# A nanobody against a bacterial STAS domain

The target was a STAS domain-containing protein from Betaproteobacteria, and the sequence used may represent one domain of it.

Target sequence: MTTTGAEVVRLEGALTMRSVGAWVNRPLPAGDVVVDFSAVGEADSAALALLLEWMRRTRKSGSAVTVRALPAGLLSLAALYDLSDLLSLSR

Starting nanobody: QVQLVESGGGLVQAGGSLRLSCAASGSISRIYLMGWYRQAPGKQRELVAAIFGKGYTFYADSVKGRFTISRDNAKNTVYLQMNSLKPGDTAVYYCNLLLIGSRGLYDYWGQGTQVTVSS

Backbone model:
């Protein structure tokens, strides 16, 4: 039995102010979503903005976003903005 | 406890310009996102442009180079300058504000302003 209710969205490439526009309006799977950063290269605060937008959408439908393989720089940045608990990054 | 008032929509011919304004008032705490979304009939609402944090701006690819988001922090107002408008830009445009309160995220939406681009 596979894990039910959680679909994986694998981000890739750069997630910067210039590149996040290709992702922001991407339809998300129904239900809980795991956002995987393992293939992401350069990333800045735009990646956090993307996660907030996606979390807002999934919470509207009663679902959650969790994050996998978040780069250390983004983890530190999320803590600076007090977003770690909200984005379920506190492990 | 937050009110958002949009203005600036209307009818314009293709190639024309419009400037949207969204003024926020009320009990405004820490703002994480402030921006513009649009929804055409029969389509899902999509992000157009937003400002994150201290001023990181980003745009949907469909509007890059044509639309510019800006903010006047003294007035808690965000603007969307829309140039080189195309019929495909026809939609209701909504202002959105995302902030954090004691129980998580709160988002606020304006009532929307119609933008119609005729060919």

Residues are numbered sequentially along each chain, without an antibody numbering scheme. The site was mostly helical and spanned three stretches of the target: Met17 to Asn25, Asp44 to Arg59, and Tyr81 to Leu86. It combined nonpolar side chains with charged ones, including Glu53, Arg56 and Asp82. The nanobody met it with both CDR loops and framework residues.

Every structure and binding outcome here came from computation rather than experiment. Each mutant was built on, and compared with, the current lead, which at first was the starting nanobody.

## CDR3 and the neighboring loops

The first mutant combined Leu33Asn in CDR1, Tyr59Phe in CDR2 and Leu105Met in CDR3, and it scored below the current lead. Binder residue 33 lost its light contact with the target's Ala49, Leu52 and Glu53, while residue 59 still grazed Gly21. Met105 left the target's Leu86 for Met55 and Arg59. The binder's Tyr56 gained contacts with Met17 and Ala46, but the combination was set aside, with no single edit identifiable as the cause.

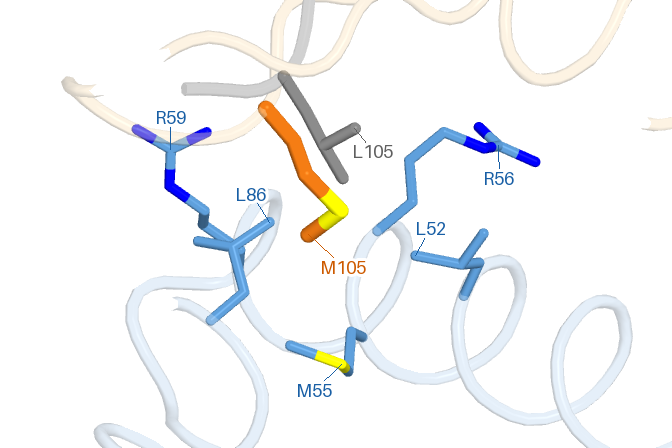
Leu105Met near target Met55, Arg59 and Leu86, with the old side chain in gray, the new one in orange and target residues in blue. Throughout, dashed lines are the polar contacts of just the one model drawn; a bond that most other predictions lack is treated as absent in the text.

Asp107Trp, in CDR3, was predicted to be very harmful. The aspartate had formed a salt bridge with the target's Arg56, and with tryptophan there, no reliable complex could be modelled. Exchanging a small anion for a bulky neutral ring probably removed an electrostatic anchor and may also have caused crowding.

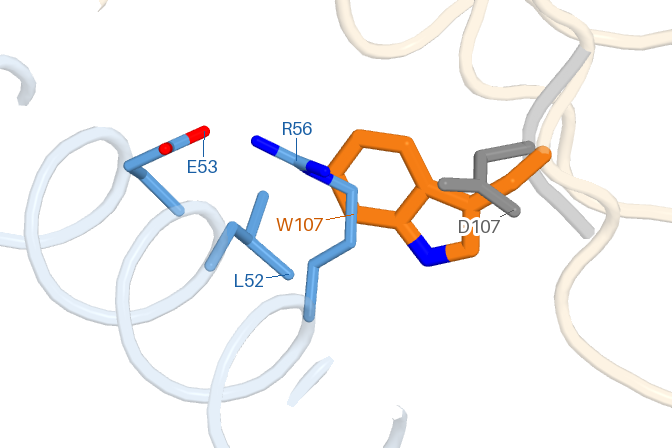
Asp107Trp laid onto the earlier design's pose, near target Leu52, Glu53 and Arg56.

## CDR2 and the target's nonpolar surface

Phe52Ile produced a large predicted loss. This CDR2 phenylalanine had rested against the target's Ser45, Leu48, Ala49, Leu52 and Tyr81, whereas the mutant could not be placed with confidence. Isoleucine is also hydrophobic, but its shorter, branched shape presumably could not cover the same surface as a flat ring.

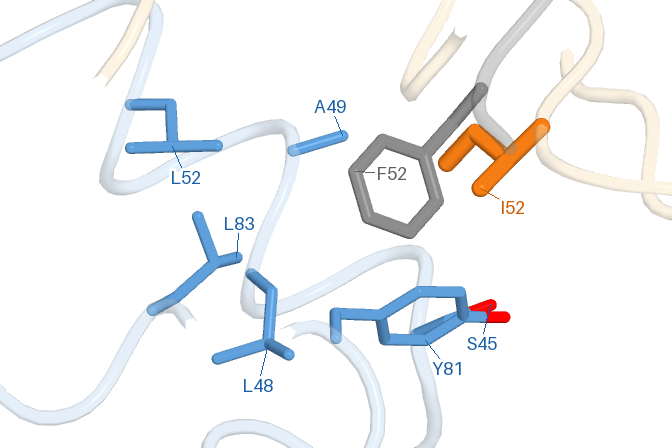
Phe52Ile among target Ser45, Leu48, Ala49, Leu52 and Tyr81.

Arg30Ala in CDR1, together with Phe58Met and Tyr59Phe in CDR2, scored above the current lead. Met58 kept the old ring's contacts with the target's Val20 and Ala49 and also reached Val24 and Leu50, suggesting that a flexible chain suited this nonpolar patch. Phe59 stayed at the margin, near Gly21. The binder's Ile31, Tyr56 and Ile100 gained packing against Tyr81, Met17 and Leu52, respectively.

Ala30 gave up the salt bridge to the target's Asp82, and the binder's Tyr32 lost its hydrogen bond to the Tyr81 backbone, so neither link appeared essential. All three edits were carried forward, although their separate contributions remained unknown.

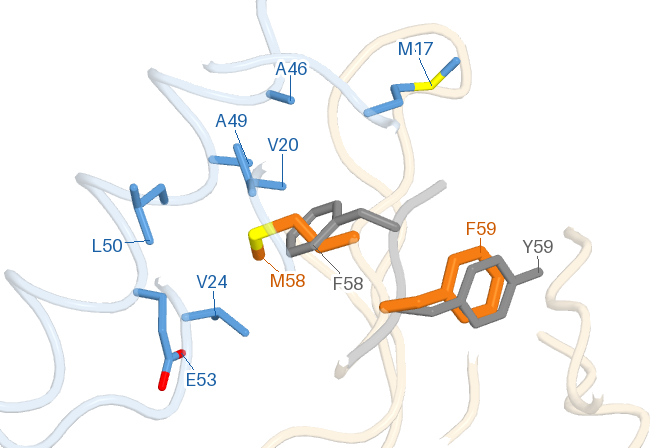
Phe58Met and Tyr59Phe, with target Val20, Val24, Ala49 and Leu50.

Phe59Val, in CDR2, was predicted to boost binding, and this mutant became the current lead. Valine touched the target's Gly21 as lightly as phenylalanine had, but the nearby framework residue Asp61 gained a backbone-to-backbone hydrogen bond with that glycine. The benefit may therefore have been indirect, with the smaller side chain letting this stretch of the nanobody settle against the target.

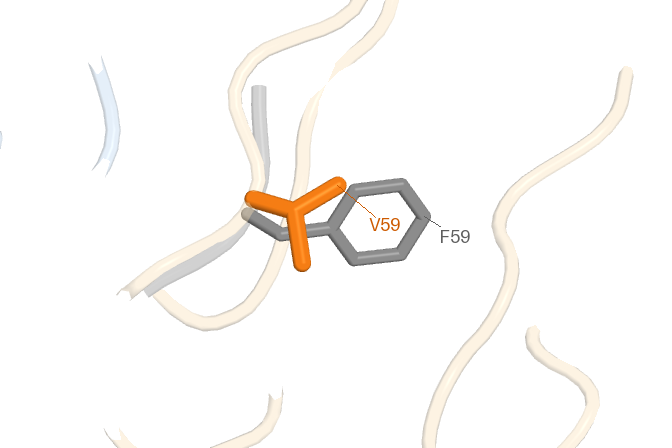
Phe59Val, with no target residue close enough to be drawn.

## Around the target's Leu52 and Arg56

Asp107Trp was tried on this lead too, and scored far below it. Here the CDR3 aspartate had both packed against the target's Arg56 and paired with its charge. Once again the mutant had no dependable binding orientation, strengthening the inference that this position needed a compact, negatively charged side chain.

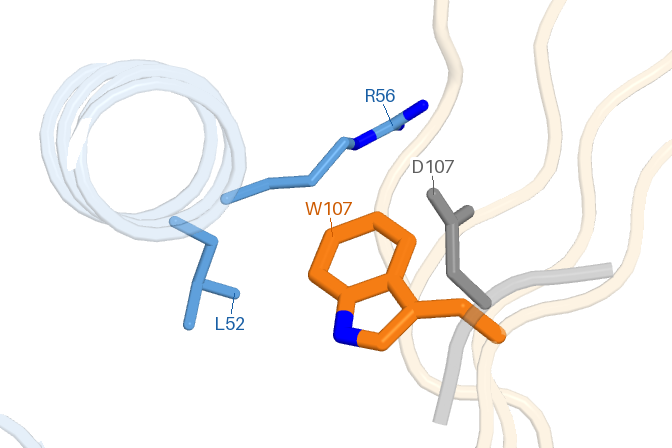
Asp107Trp laid onto the earlier design's pose, beside target Leu52 and Arg56.

Leu98Ala, in CDR3, was predicted to diminish binding sharply. Leucine had lain against the target's Leu52 and Arg56, but alanine only brushed the arginine. A methyl group was probably too short to fill that space. Elsewhere, the binder's Arg45 came close to the target's Lys60, a potentially repulsive pairing.

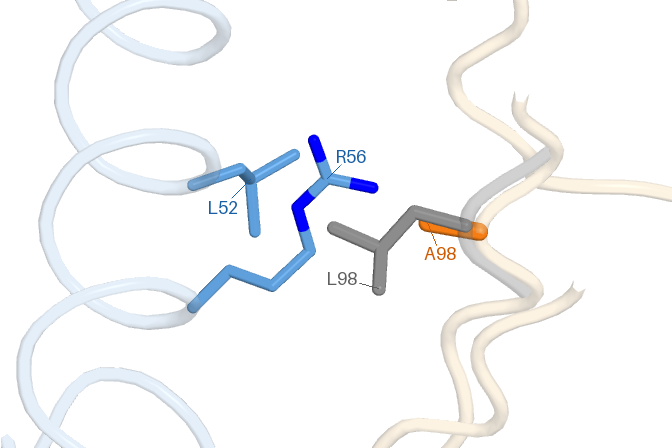
Leu98Ala beside target Leu52 and Arg56.

A mutant carrying Val59Met in CDR2, with Asn96Arg and Leu98Asp in CDR3, showed a large predicted loss. Its placement was too uncertain to assign contacts. Val59 and Asn96 had only skimmed the target's Gly21 and Arg56, respectively, while Leu98 had packed on Leu52 and Arg56. Arg96 could have repelled Arg56, and Asp98 put a charge where nonpolar packing had been, but these explanations could not be separated.

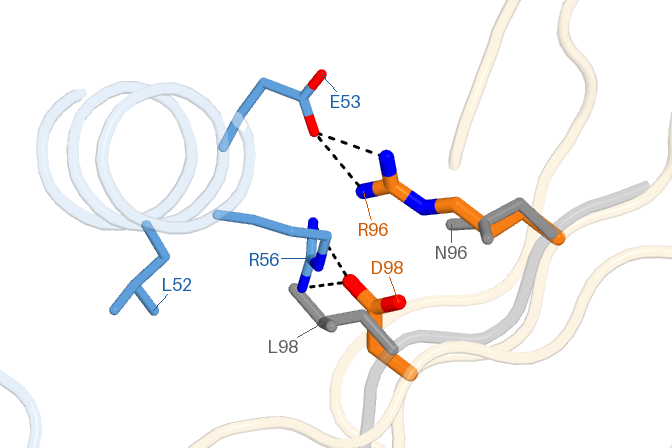
Leu98Asp and Asn96Arg near target Leu52, Glu53 and Arg56.

Leu98Met was predicted to be harmless, scoring about level with the current lead. Methionine preserved the packing against the target's Leu52 and Arg56. Set beside the alanine result, this suggested that the CDR3 position needed nonpolar bulk more than leucine's exact shape. With no clear advantage to the change, leucine stayed.

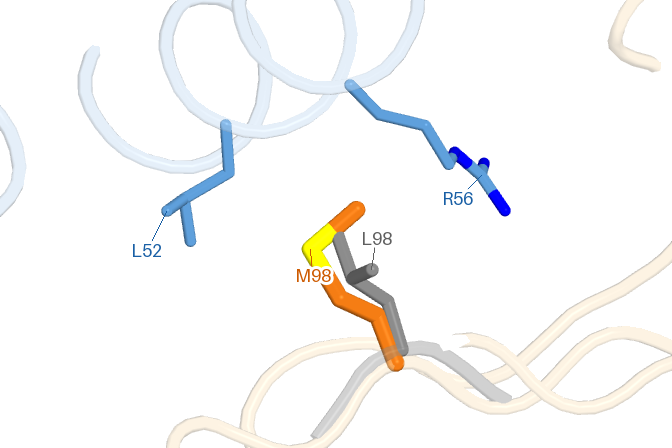
Leu98Met beside target Leu52 and Arg56.

Leu33Arg in CDR1, Gly53Ser in CDR2 and Gly104Arg in CDR3 together scored below the current lead. Arg33 replaced a light contact with a salt bridge to the target's Glu53, but also approached the positive Arg56. Arg104 packed against the target's Arg59, which the glycine had merely grazed, again bringing like charges together.

Ser53 lost the glycine's faint contact with the target's Tyr81, and among other shifts, the binder's Ile31 and Phe52 left that ring while Lys54 moved onto it. Repulsion may have outweighed the new salt bridge, although no edit was tested alone.

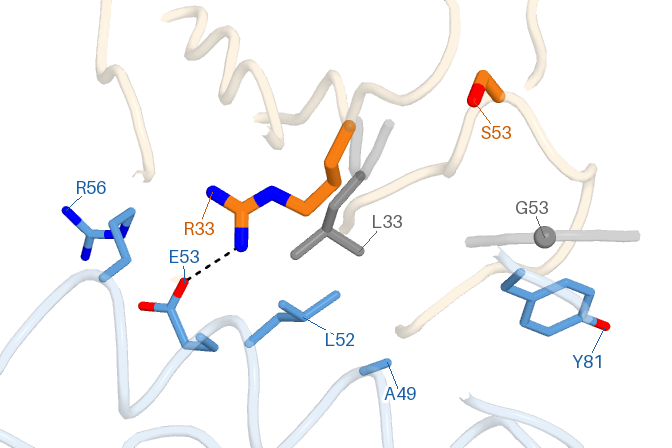
Leu33Arg and Gly53Ser, with target Glu53, Arg56 and Tyr81.

Leu98Gly, in CDR3, was predicted to be severely harmful. Without a side chain, the position kept no stable contact with the target's Leu52 or Arg56. The binder's Ile31, Tyr37 and Met58 also lost packing against Tyr81, Arg56 and Leu50, respectively, and its Arg45 again approached the target's Lys60. As with alanine, emptying this space seemed to disturb the wider interface.

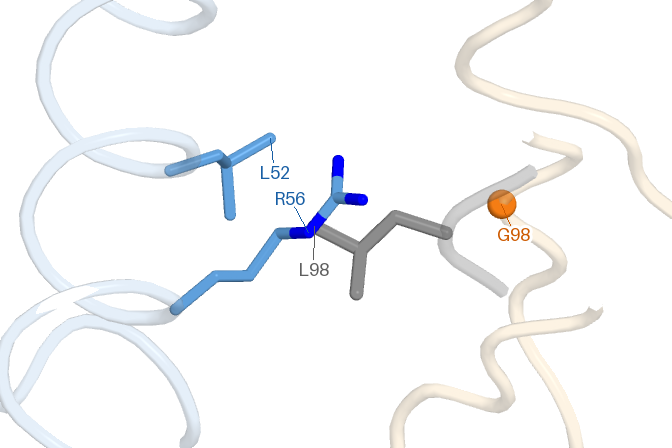
Leu98Gly beside target Leu52 and Arg56.

## CDR1 and the surrounding packing

The combination of Leu33Tyr in CDR1, Tyr56Glu in CDR2 and Ile100Met in CDR3 scored far below the current lead. No convincing complex emerged. In the lead, Leu33 had made only glancing contacts, Tyr56 had covered the target's Met17, Asp44 and Ser45, and Ile100 had packed on Leu52 and Leu83. Replacing a ring with a negative charge beside Asp44 was one plausible liability among the three edits.

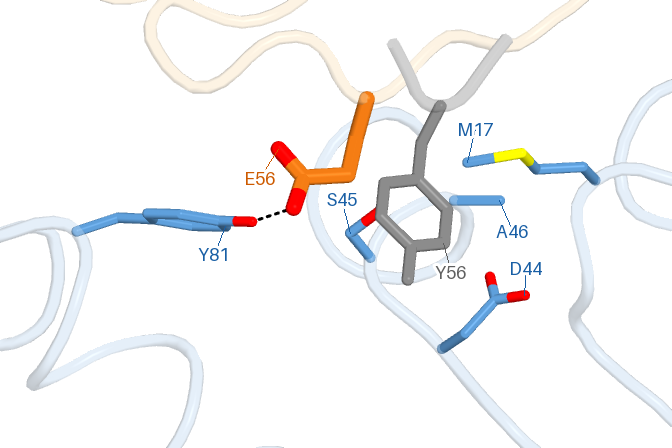
Tyr56Glu near target Met17, Asp44 and Ser45.

Leu33Val in CDR1, Gly55Glu in CDR2 and Ile100Ala in CDR3 were jointly predicted to diminish binding greatly. Val33 retained only a slight touch on the target's Leu52, and Glu55, like the glycine, hardly met Met17. Ala100 traded firm packing on Leu52 and Leu83 for weak contact with those residues and Leu86. Lost hydrophobic packing was a reasonable explanation, though the alanine's share was not isolated.

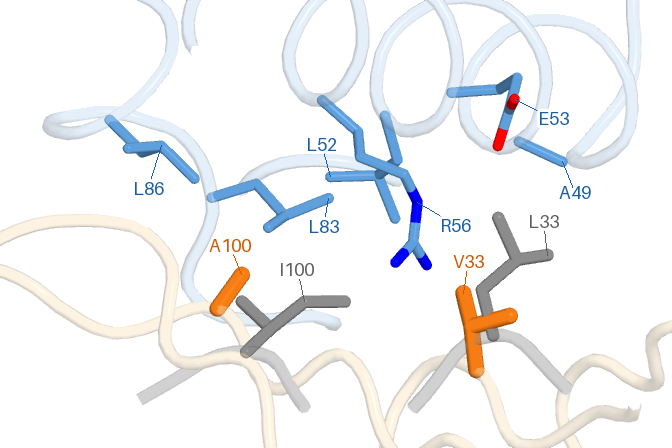
Ile100Ala and Leu33Val near target Ala49, Leu52, Leu83 and Leu86.

On its own, Leu33Phe in CDR1 gave a large predicted loss. The leucine had lightly touched the target's Ala49, Leu52 and Glu53, and the ring grazed just Ala49 and Glu53. The framework's Leu47 also lost its packing on Glu53. These modest changes did not fully explain the result, but leucine may have helped neighboring side chains fit together in a way that the ring could not.

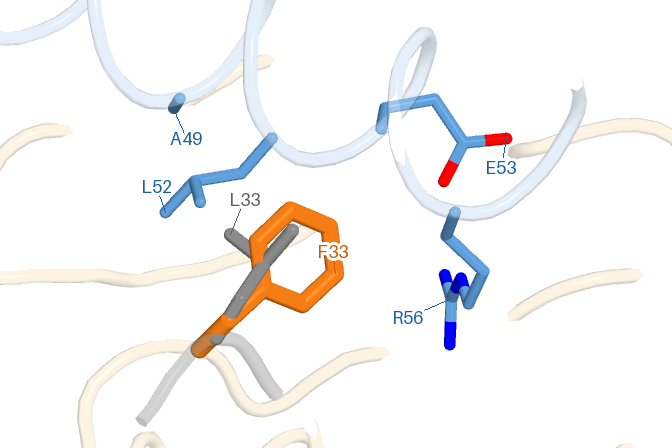
Leu33Phe near target Ala49, Leu52 and Glu53.

## CDR2 from Tyr81 to Met17 on the target

Met58Phe and Val59Tyr in CDR2, combined with Leu99Arg in CDR3, scored far below the current lead. The CDR2 edits restored the starting residues. Phe58 packed on the target's Val20 and Ala49 but no longer on Val24 or Leu50, and although Tyr59 still grazed Gly21, the binder's Asp61 lost its backbone bond and packing there. Residue 99 had no lasting target contact before or after.

Hydrogen bonds gained by the binder's Tyr32 and Leu105 evidently did not compensate. The outcome agreed with a preference for Met58 and Val59, but an effect of Arg99 could not be excluded.

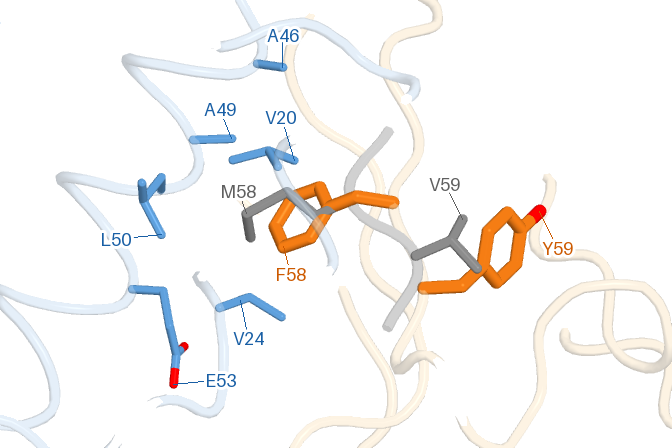
Met58Phe and Val59Tyr, with target Val20, Val24, Ala49 and Leu50.

Phe52Leu, in CDR2, was predicted to be harmful. Leucine packed on the target's Leu48 and Ala49, giving up the ring's contacts with Ser45, Leu52 and Tyr81. The binder's Leu105 also shifted from Leu86 to Arg59. Neither leucine nor isoleucine had matched phenylalanine, which pointed to the value of a broad aromatic face here.

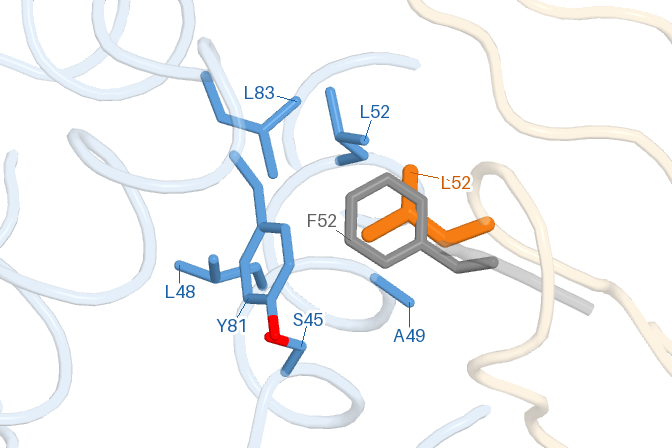
Phe52Leu among target Ser45, Leu48, Ala49, Leu52 and Tyr81.

Gly53Val, in CDR2, brought a predicted gain and was adopted into the current lead. Glycine had scarcely reached the target's Tyr81, whereas valine packed against it. The backbone of the binder's Leu105 also gained a hydrogen bond to Arg59. A compact nonpolar group probably filled unused space beside the tyrosine, something the smaller, polar serine had not done in the earlier triple mutant.

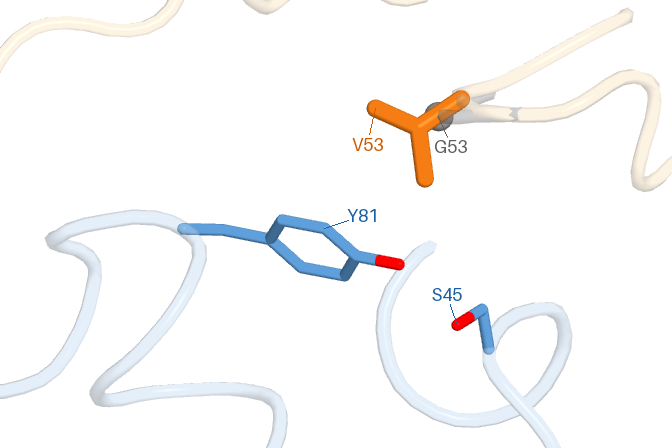
Gly53Val beside target Ser45 and Tyr81.

Thr57Lys, in CDR2, scored below the current lead. Threonine had lightly touched the target's Met17, Val20 and Ala46. Lysine packed on Met17, but the binder's Tyr56 lost its own contact with that residue, suggesting competition for the same surface. Although Tyr32 gained contacts in CDR1, Leu98 lost its packing on the target's Leu52, and Leu105 lost its hydrogen bond to Arg59.

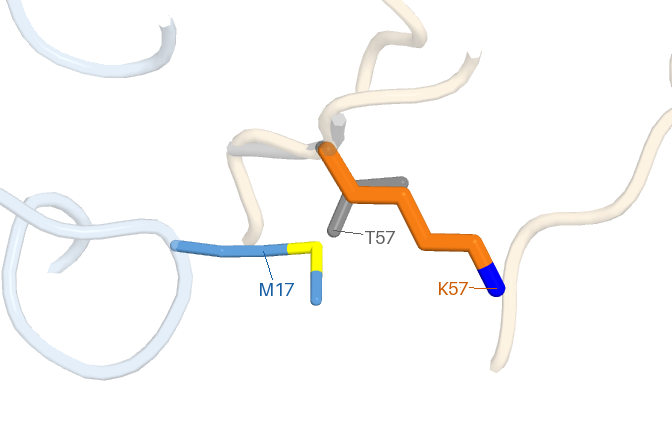
Thr57Lys beside target Met17.

Tyr56Trp, in CDR2, was predicted to diminish binding substantially. Tryptophan packed on the target's Met17, Asp44 and Ser45 just as tyrosine had, and the only interaction lost was the hydrogen bond from the binder's Leu105 to Arg59. The contacts offered little explanation for so large an effect.

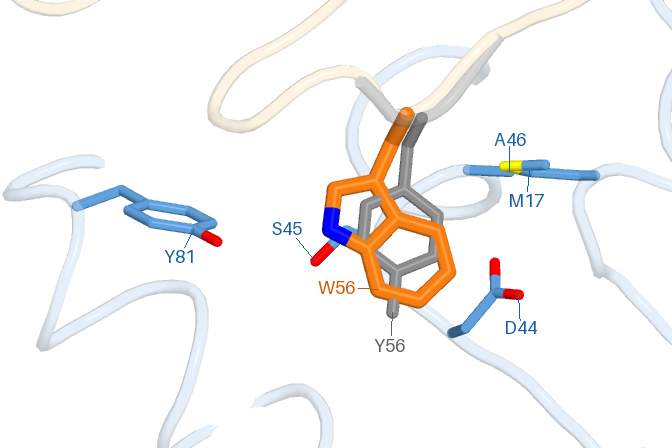
Tyr56Trp near target Met17, Asp44 and Ser45.

## What the predictions favored at this site

The best design overall was the lead obtained with Gly53Val. It differed from the start by Arg30Ala, Gly53Val, Phe58Met and Tyr59Val, scored far above it, and had a confidently predicted interface.

Final nanobody: QVQLVESGGGLVQAGGSLRLSCAASGSISAIYLMGWYRQAPGKQRELVAAIFVKGYTMVADSVKGRFTISRDNAKNTVYLQMNSLKPGDTAVYYCNLLLIGSRGLYDYWGQGTQVTVSS

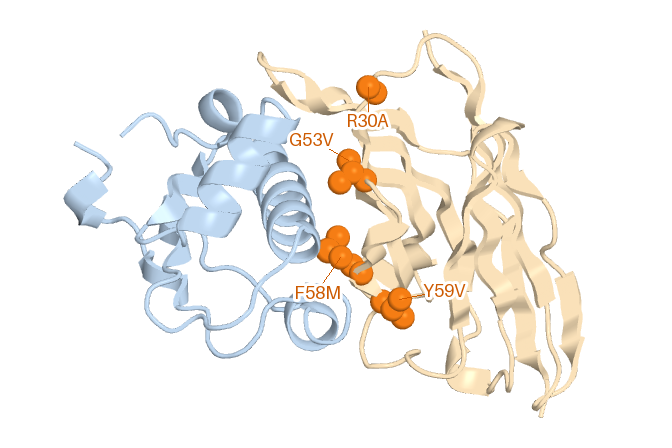
The whole final complex, with the target in pale blue, the binder in pale orange and side chains that differ from the start as orange spheres.

The predictions favored close nonpolar packing, with a particular shape at each binder position. In CDR2, that meant an aromatic Phe52 over the target's Ser45, Ala49 and Leu52, a compact Val53 against Tyr81, and Tyr56 beside Met17. A flexible Met58 covered the patch from Val20 and Val24 to Ala49 and Leu50, although its benefit was never isolated. Valine at position 59 accompanied a backbone bond between the binder's Asp61 and the target's Gly21.

In CDR3, the models favored leucine or methionine at position 98 against the target's Leu52 and Arg56, and a negative Asp107 paired with that arginine. Ile100 and Leu105 extended the packing to Leu83 and Leu86. The unedited framework residues Tyr37, Leu47, Lys64 and Trp109 completed the interface.

The changes to avoid, according to the predictions, were shrinking binder residue 98, replacing Phe52 with a branched aliphatic residue, and introducing tryptophan at 56 or 107, phenylalanine at 33 or lysine at 57. More tentatively, because the evidence came from combined edits, they also argued against shortening Ile100 or placing positive charge beside the target's Arg56 and Arg59.